Redesigning a minibinder against the phosphatase PhoE

A pocket lined with arginine, histidine and serine is a demanding place to bind. Its polar groups are well served by water, and a binder that displaces that water must replace their hydrogen bonds while also fitting the hydrophobic and acidic patches around the rim. This was the problem posed by the broad specificity phosphatase PhoE from Clostridium, the target of a 66-residue helical minibinder. All structures and effects described here were computed by a model, and none was measured.

Target sequence: MSNITTVLLIRHADIDIPDGVVDENSISLNSSGEKRAQDLVNIVEKAPISAVYTSNIHRSIQTAQPIFDRLHSSIEHKKIDSPEKIAEDILSNYKGQNVLVIHHSNTVPEIIQILSNKIVEISGFDDFYIVNIYTSDNNENKYTNVVHLKYGD

Starting binder sequence: NFMTKKEKKMEELAREVLRYKKEKGVKSMDVLFHVLEILAKKNGLSKEDVIKMKRRFKELVAEEEQ

Modelled complex:
Amino acid sequence: MSNITTVLLIRHADIDIPDGVVDENSISLNSSGEKRAQDLVNIVEKAPISAVYTSNIHRSIQTAQPIFDRLHSSIEHKKIDSPEKIAEDILSNYKGQNVLVIHHSNTVPEIIQILSNKIVEISGFDDFYIVNIYTSDNNENKYTNVVHLKYGD
Amino acid sequence: NFMTKKEKKMEELAREVLRYKKEKGVKSMDVLFHVLEILAKKNGLSKEDVIKMKRRFKELVAEEEQ
């Protein structure tokens, strides 16, 4: 019997770049981003997901917050900055399950490359990637595919 | 190498973001990529162009770190 691990990956939702001095770690979602984060709940509630991975950066955590506010379940929140550690944690702890990664425009492609050996890009806040990881019962064979969707407005 | 007009504009914009990075002390590649996306949109560049600009920008940043 094969296990299918499904990884849903997005960049944090929409932000504005402030004029002047930028405290880049504290940039919040703009109104479009807040709406996108709410829309995200409707997408993932039917998966279902076992964990949400974010970075430690505010905008990543903020994008995840509506999931935790609106879904009453045992969804784990894991704050991990390293693409390599995210990939390792997923494969170690969530085999055969669905997880969501909310990260950044530079790191989501890195995580996907680690998981699938495929090169992808993020070009907006509406990119939605799905990586399916198929492993045999004896772990001798691994196959992945990558699906690229758009979500929200 | 010979560059098209579009490629010259893309190079110019990538270098503008490098200046922004240095002037504002921005370290986050994610924030810098968003600045690139904004500039590309203002200049009528496609999403494929943005991808090329991000790749070039990463090269410029790596050169600065050496």

In the starting model, the binder's second helix lay across the site, with D30 pointing into a pocket formed by target R11, H12, R59, H104 and S105. The preceding loop met target E24, and the third helix ran alongside target E121 to S123. Each round was compared with the template, meaning the best design up to that point. Substitutions always refer to the binder.

Round 1 made V31→I in the second helix, where valine only grazed target I17, E24, I27 and R59. The result was a predicted gain, and the variant became the template. Isoleucine packed against target R59, and elsewhere binder R55 formed a salt bridge with target E121. The extra carbon probably filled a gap beside the arginine, whose long stem offers a nonpolar surface.

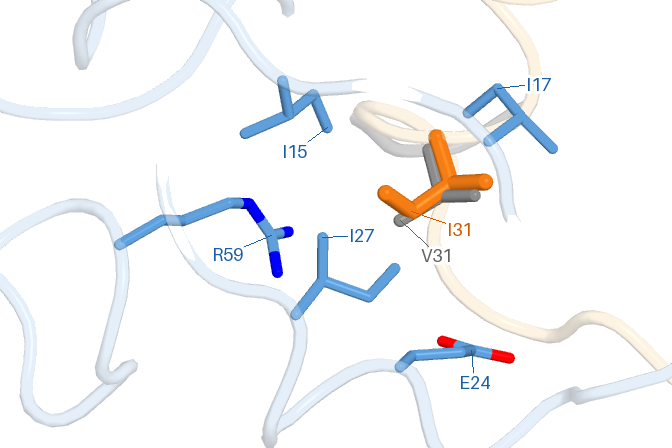
V31→I near target I17, E24, I27 and R59, with the old side chain in gray, the new one in orange and target residues in blue. Only one of the repeated predictions is pictured each time, with dashes for its possible hydrogen bonds; the description keeps to bonds found in a majority of the models.

Round 2 combined K27→E in the loop with K47→R in the third helix. K27 made a backbone hydrogen bond to target E24, while K47 lay against target S123 and paired with D126, close to the like-charged K150. The pair was predicted to destabilize the complex severely and was discarded. The model could no longer place the binder with confidence. A glutamate near target E24 may have been repelled, but either substitution could have been responsible.

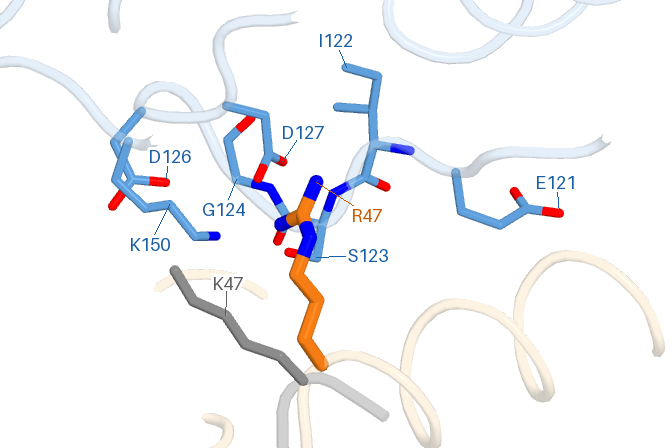
K47→R, overlaid on the template's pose, near target S123, D126 and K150.

Round 3 tested R55→Y, replacing the third-helix arginine that paired with target E121. The prediction was essentially unchanged, and the template stayed. Tyrosine found no lasting contact with the target, which suggests that the salt bridge contributed little, as is common for charge pairs open to water.

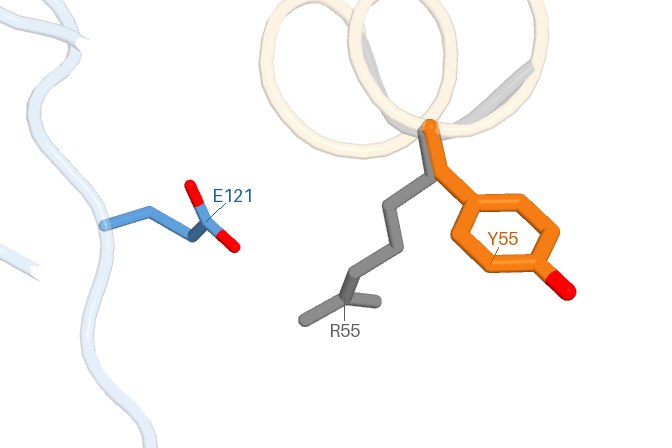
R55→Y beside target E121.

Round 4 joined V26→N to K54→H. Loop residue V26 only brushed target E24, and K54, in the third helix, hydrogen-bonded to the backbone of target I122. By the model, this variant was far less likely to bind, so it was dropped. No reliable pose emerged. Asparagine might have changed the loop's shape, but this round alone could not separate the two substitutions.

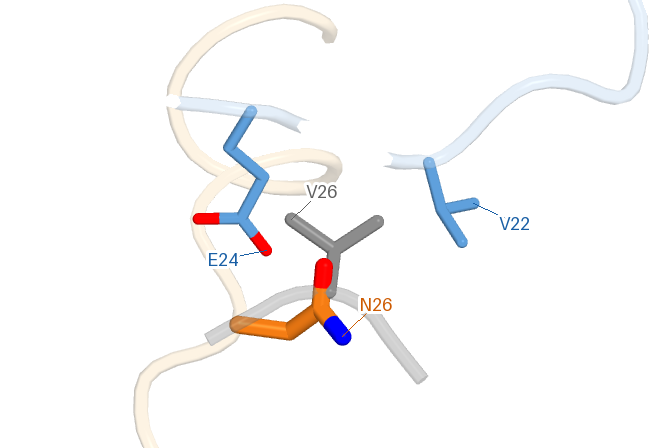
V26→N, overlaid on the template's pose, near target V22 and E24.

Round 5 made D30→E. In the template, the aspartate formed a salt bridge with target R59 and hydrogen bonds with H12, H104 and both the side chain and backbone of S105. A large predicted loss followed, and aspartate was retained. The binder's placement became uncertain. Since glutamate keeps the charge and adds only a methylene group, the pocket seemed to require a carboxylate at a particular depth.

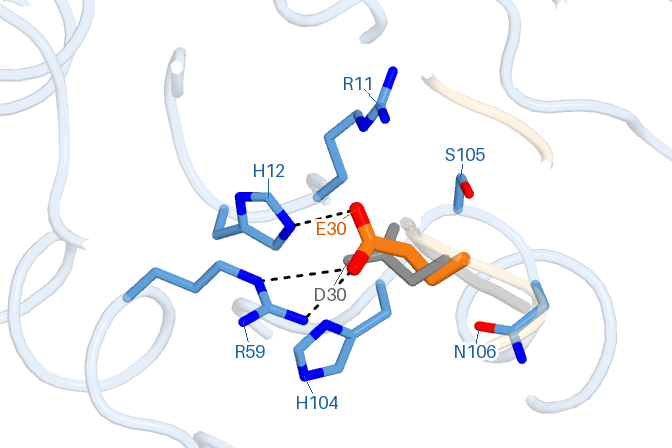
D30→E among target R11, H12, R59, H104 and S105.

Round 6 tried D30→F at the same position, where aspartate also rested against target H104. This substitution was expected to hurt badly and was not kept. Again the model found no dependable binding arrangement. A phenyl ring is bulky and uncharged, and would probably leave the pocket's polar groups without partners.

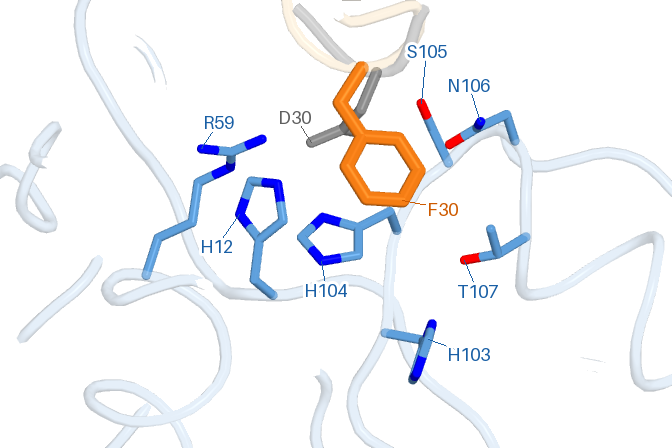
D30→F, overlaid on the template's pose, among target H12, R59, H104, S105 and N106.

Round 7 paired F33→N with V35→K in the second helix. F33 lay against target S105 and N106, and V35 against target I17. Together they were predicted to stabilize the complex, and both entered the template. N33 hydrogen-bonded to target S105, while K35 kept the contact with I17. Binder D30 added a backbone hydrogen bond with target R11, and binder E37 settled against target S123. A small amide may suit the polar rim better than a ring, and lysine's carbon chain can stand in for a hydrophobic residue, but neither substitution was tested alone.

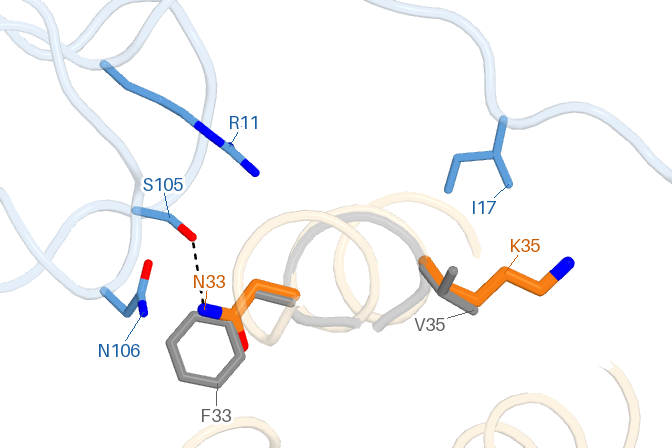
F33→N and V35→K near target R11, I17, S105 and N106.

Round 8 introduced H34→V and K47→N. H34, in the second helix, hydrogen-bonded to the backbone of target I15 and nestled against I15, I17 and F125. K47 still touched target S123 and paired with D126 near K150. The model predicted no real difference, so neither was adopted. Valine kept the hydrophobic contacts without the hydrogen bond, and asparagine kept only the contact with S123. Target I17 exchanged binder K35 for I31 as a partner, and the backbone bond between D30 and target R11 disappeared. Covering the hydrophobic patch may have mattered more than the histidine's hydrogen bond, although opposing effects could have cancelled.

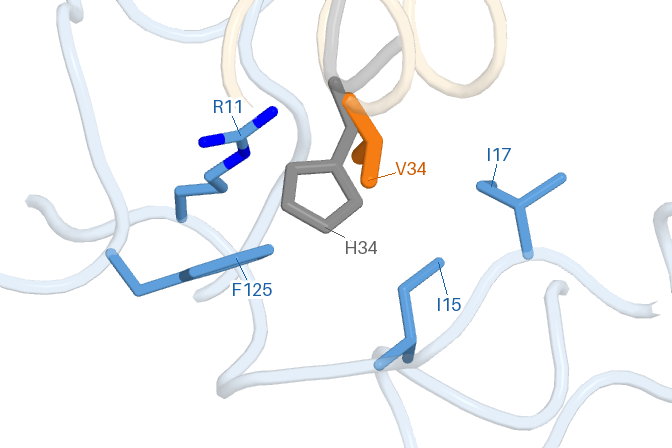
H34→V near target R11, I15, I17 and F125.

Round 9 tested K54→H alone, at the lysine bonded to the backbone of target I122. It was expected to help and was carried into the template. Histidine preserved that hydrogen bond, binder V50 came to rest on target S123, and binder K47 lost its interactions with target D126 and K150. A shorter, mostly neutral side chain may have let the third helix sit more snugly. The result also pointed to V26→N as the likelier cause of the loss in round 4, though the template had changed since then.

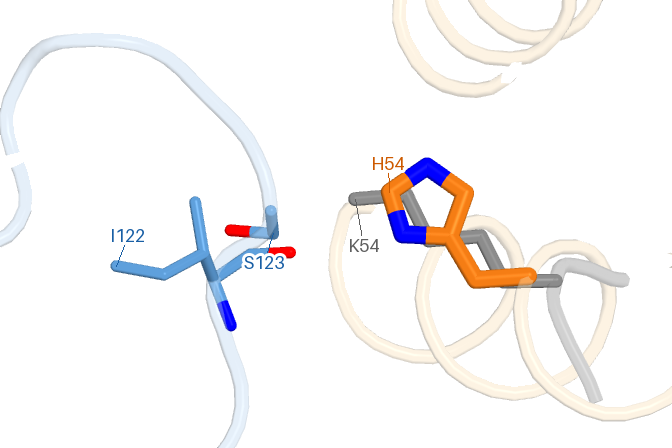
K54→H beside target I122 and S123.

Round 10 applied I31→V and H54→K, restoring the starting residues where isoleucine leaned on target R59 and histidine bonded to the backbone of target I122. The combination gave a predicted loss, and the template stood. V31 contacted target I17 instead of R59. K54 kept the backbone bond but brought its positive charge near target R11. Binder E37, V50 and I51 all lost contact with target S123, while K47 returned to target D126 and K150. Repulsion and looser packing were plausible causes, in keeping with rounds 1 and 9, but their shares could not be separated.

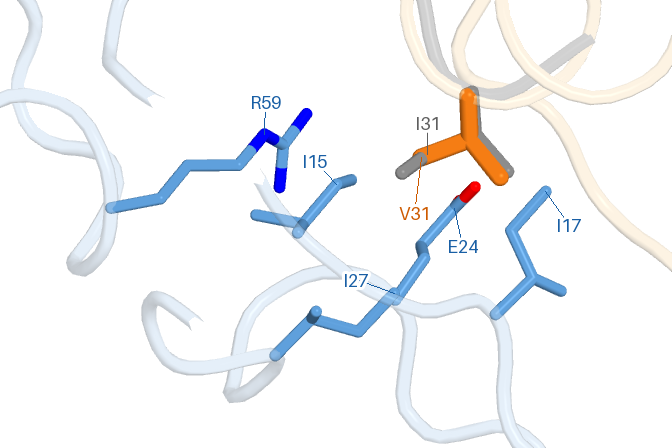
I31→V near target I17, E24, I27 and R59.

Round 11 made K47→N alone, at a lysine whose remaining contact was with target S123. Predicted binding held steady, and lysine stayed in the template. Asparagine touched the same serine, so neither length nor positive charge appeared necessary here. That also made it less likely that opposing effects had cancelled in round 8.

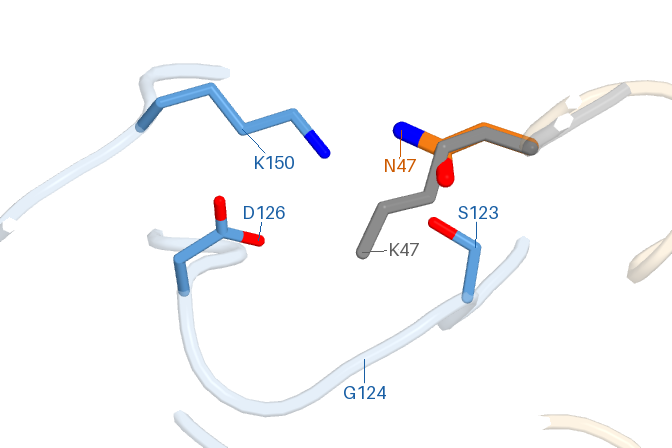
K47→N near target S123, G124, D126 and K150.

Round 12 examined D30→Q. The aspartate now formed salt bridges with target R11 and R59, alongside its hydrogen bonds in the pocket. The substitution was predicted to destabilize the complex greatly and was rejected. The model settled on no convincing pose. Glutamine can form hydrogen bonds, but it has glutamate's extra length and no charge to answer the arginines, which probably made it a poor fit.

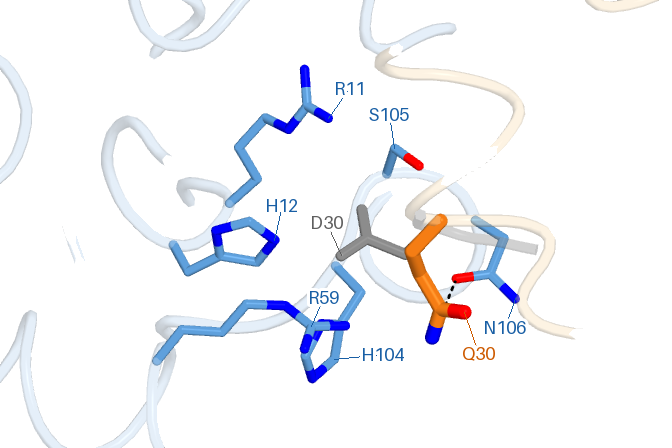
D30→Q among target R11, H12, R59, H104 and S105.

Round 13 combined K27→M, at the loop's backbone link to target E24, with D30→H, at the center of the pocket network. The variant was much less likely to bind, by the model, and the template was unchanged. Its position on the target was unresolved. Given the other replacements at position 30, losing the short carboxylate was probably explanation enough, which left the effect of methionine unknown.

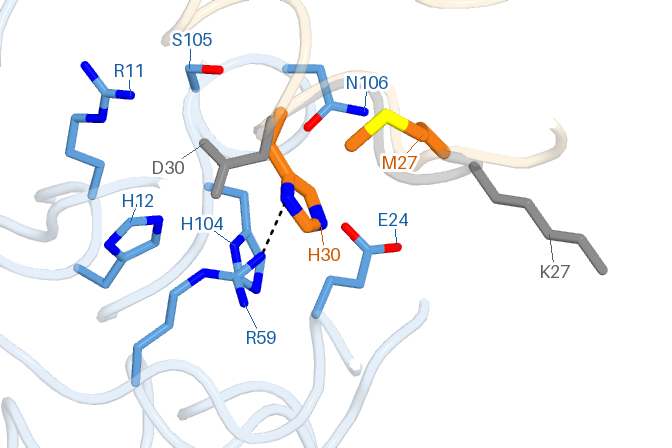
D30→H and K27→M near target R11, H12, E24, R59, H104 and S105.

Round 14 brought together M29→G and K35→T. M29, at the start of the second helix, lay against target N106, and K35 against target I17. The predicted loss was large, and both were set aside. Glycine barely reached target S105 and N106, and threonine scarcely met I17. The backbone hydrogen bonds from binder K27 and S28 to target E24 also vanished, although S28 made a different hydrogen bond to that residue and K47 regained its pairing with target D126. Reduced packing and glycine's flexibility may have loosened the helix and loop, but neither substitution was isolated.

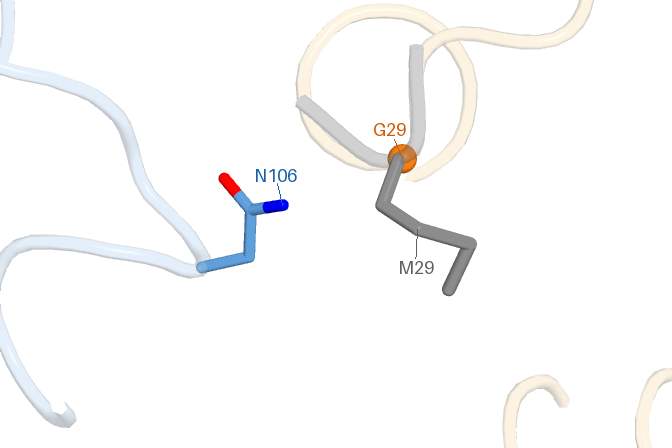
M29→G beside target N106.

Round 15 tested M29→V at the same contact with target N106. It was expected neither to help nor to hurt, and methionine was kept. Valine still packed against N106, suggesting that a modest hydrophobic side chain was sufficient there.

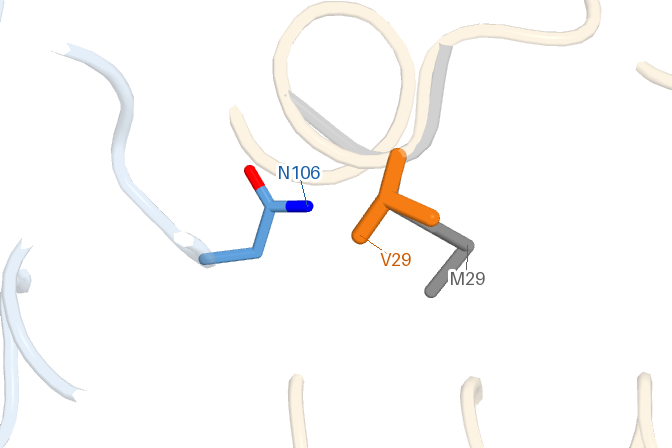
M29→V beside target N106.

Round 16 made R55→K at the salt bridge with target E121. The modelled effect was negligible, so the template remained. Lysine preserved the bridge and also lay against the glutamate. With tyrosine tolerated too, position 55 appeared to have little influence on predicted binding.

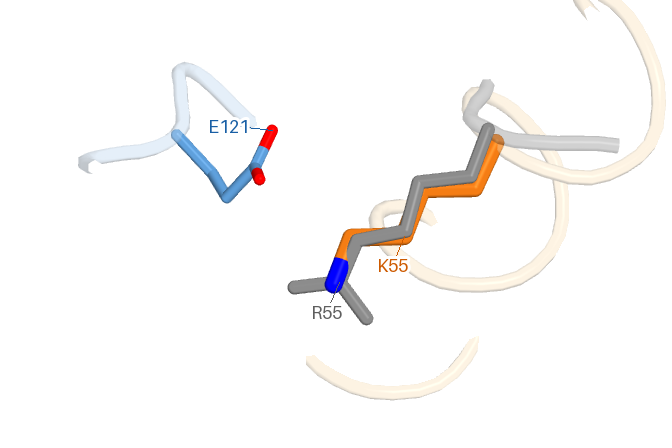
R55→K beside target E121.

The best design overall came from round 9 and carried V31→I, F33→N, V35→K and K54→H. Its interface was modelled with confidence, and it was predicted to be far more likely to bind than the starting design.

Final binder sequence: NFMTKKEKKMEELAREVLRYKKEKGVKSMDILNHKLEILAKKNGLSKEDVIKMHRRFKELVAEEEQ

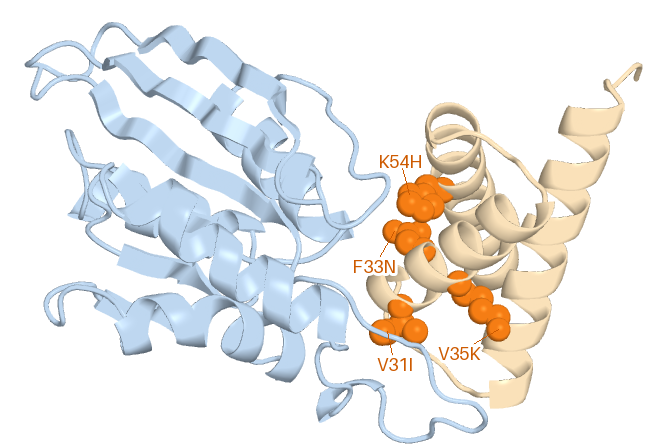
The final complex, with the target in pale blue, the binder in pale orange and the side chains that differ from the start as orange spheres.

For this target, the predictions favor above all an aspartate at binder position 30, a short carboxylate that meets target R11, H12, R59, H104 and S105. Around it they favor isoleucine at 31 against target R59, and asparagine at 33 with lysine at 35, supported only as a pair, against target S105 and I17. Position 34 appears to need a side chain that covers target I15, I17 and F125, and position 29 one that reaches target N106, with valine tolerated at both. On the third helix, histidine is preferred to lysine at 54, bonding to the backbone of target I122 without placing a full positive charge near R11. There is more freedom at 47, which accepted asparagine, and at 55, which accepted lysine or tyrosine.

The predictions argue most strongly against longer, bulkier or uncharged replacements for D30. They also warn against shrinking positions 29 and 35 together, and against altering V26 or K27 in the loop beside target E24, although the loop evidence came entirely from paired substitutions.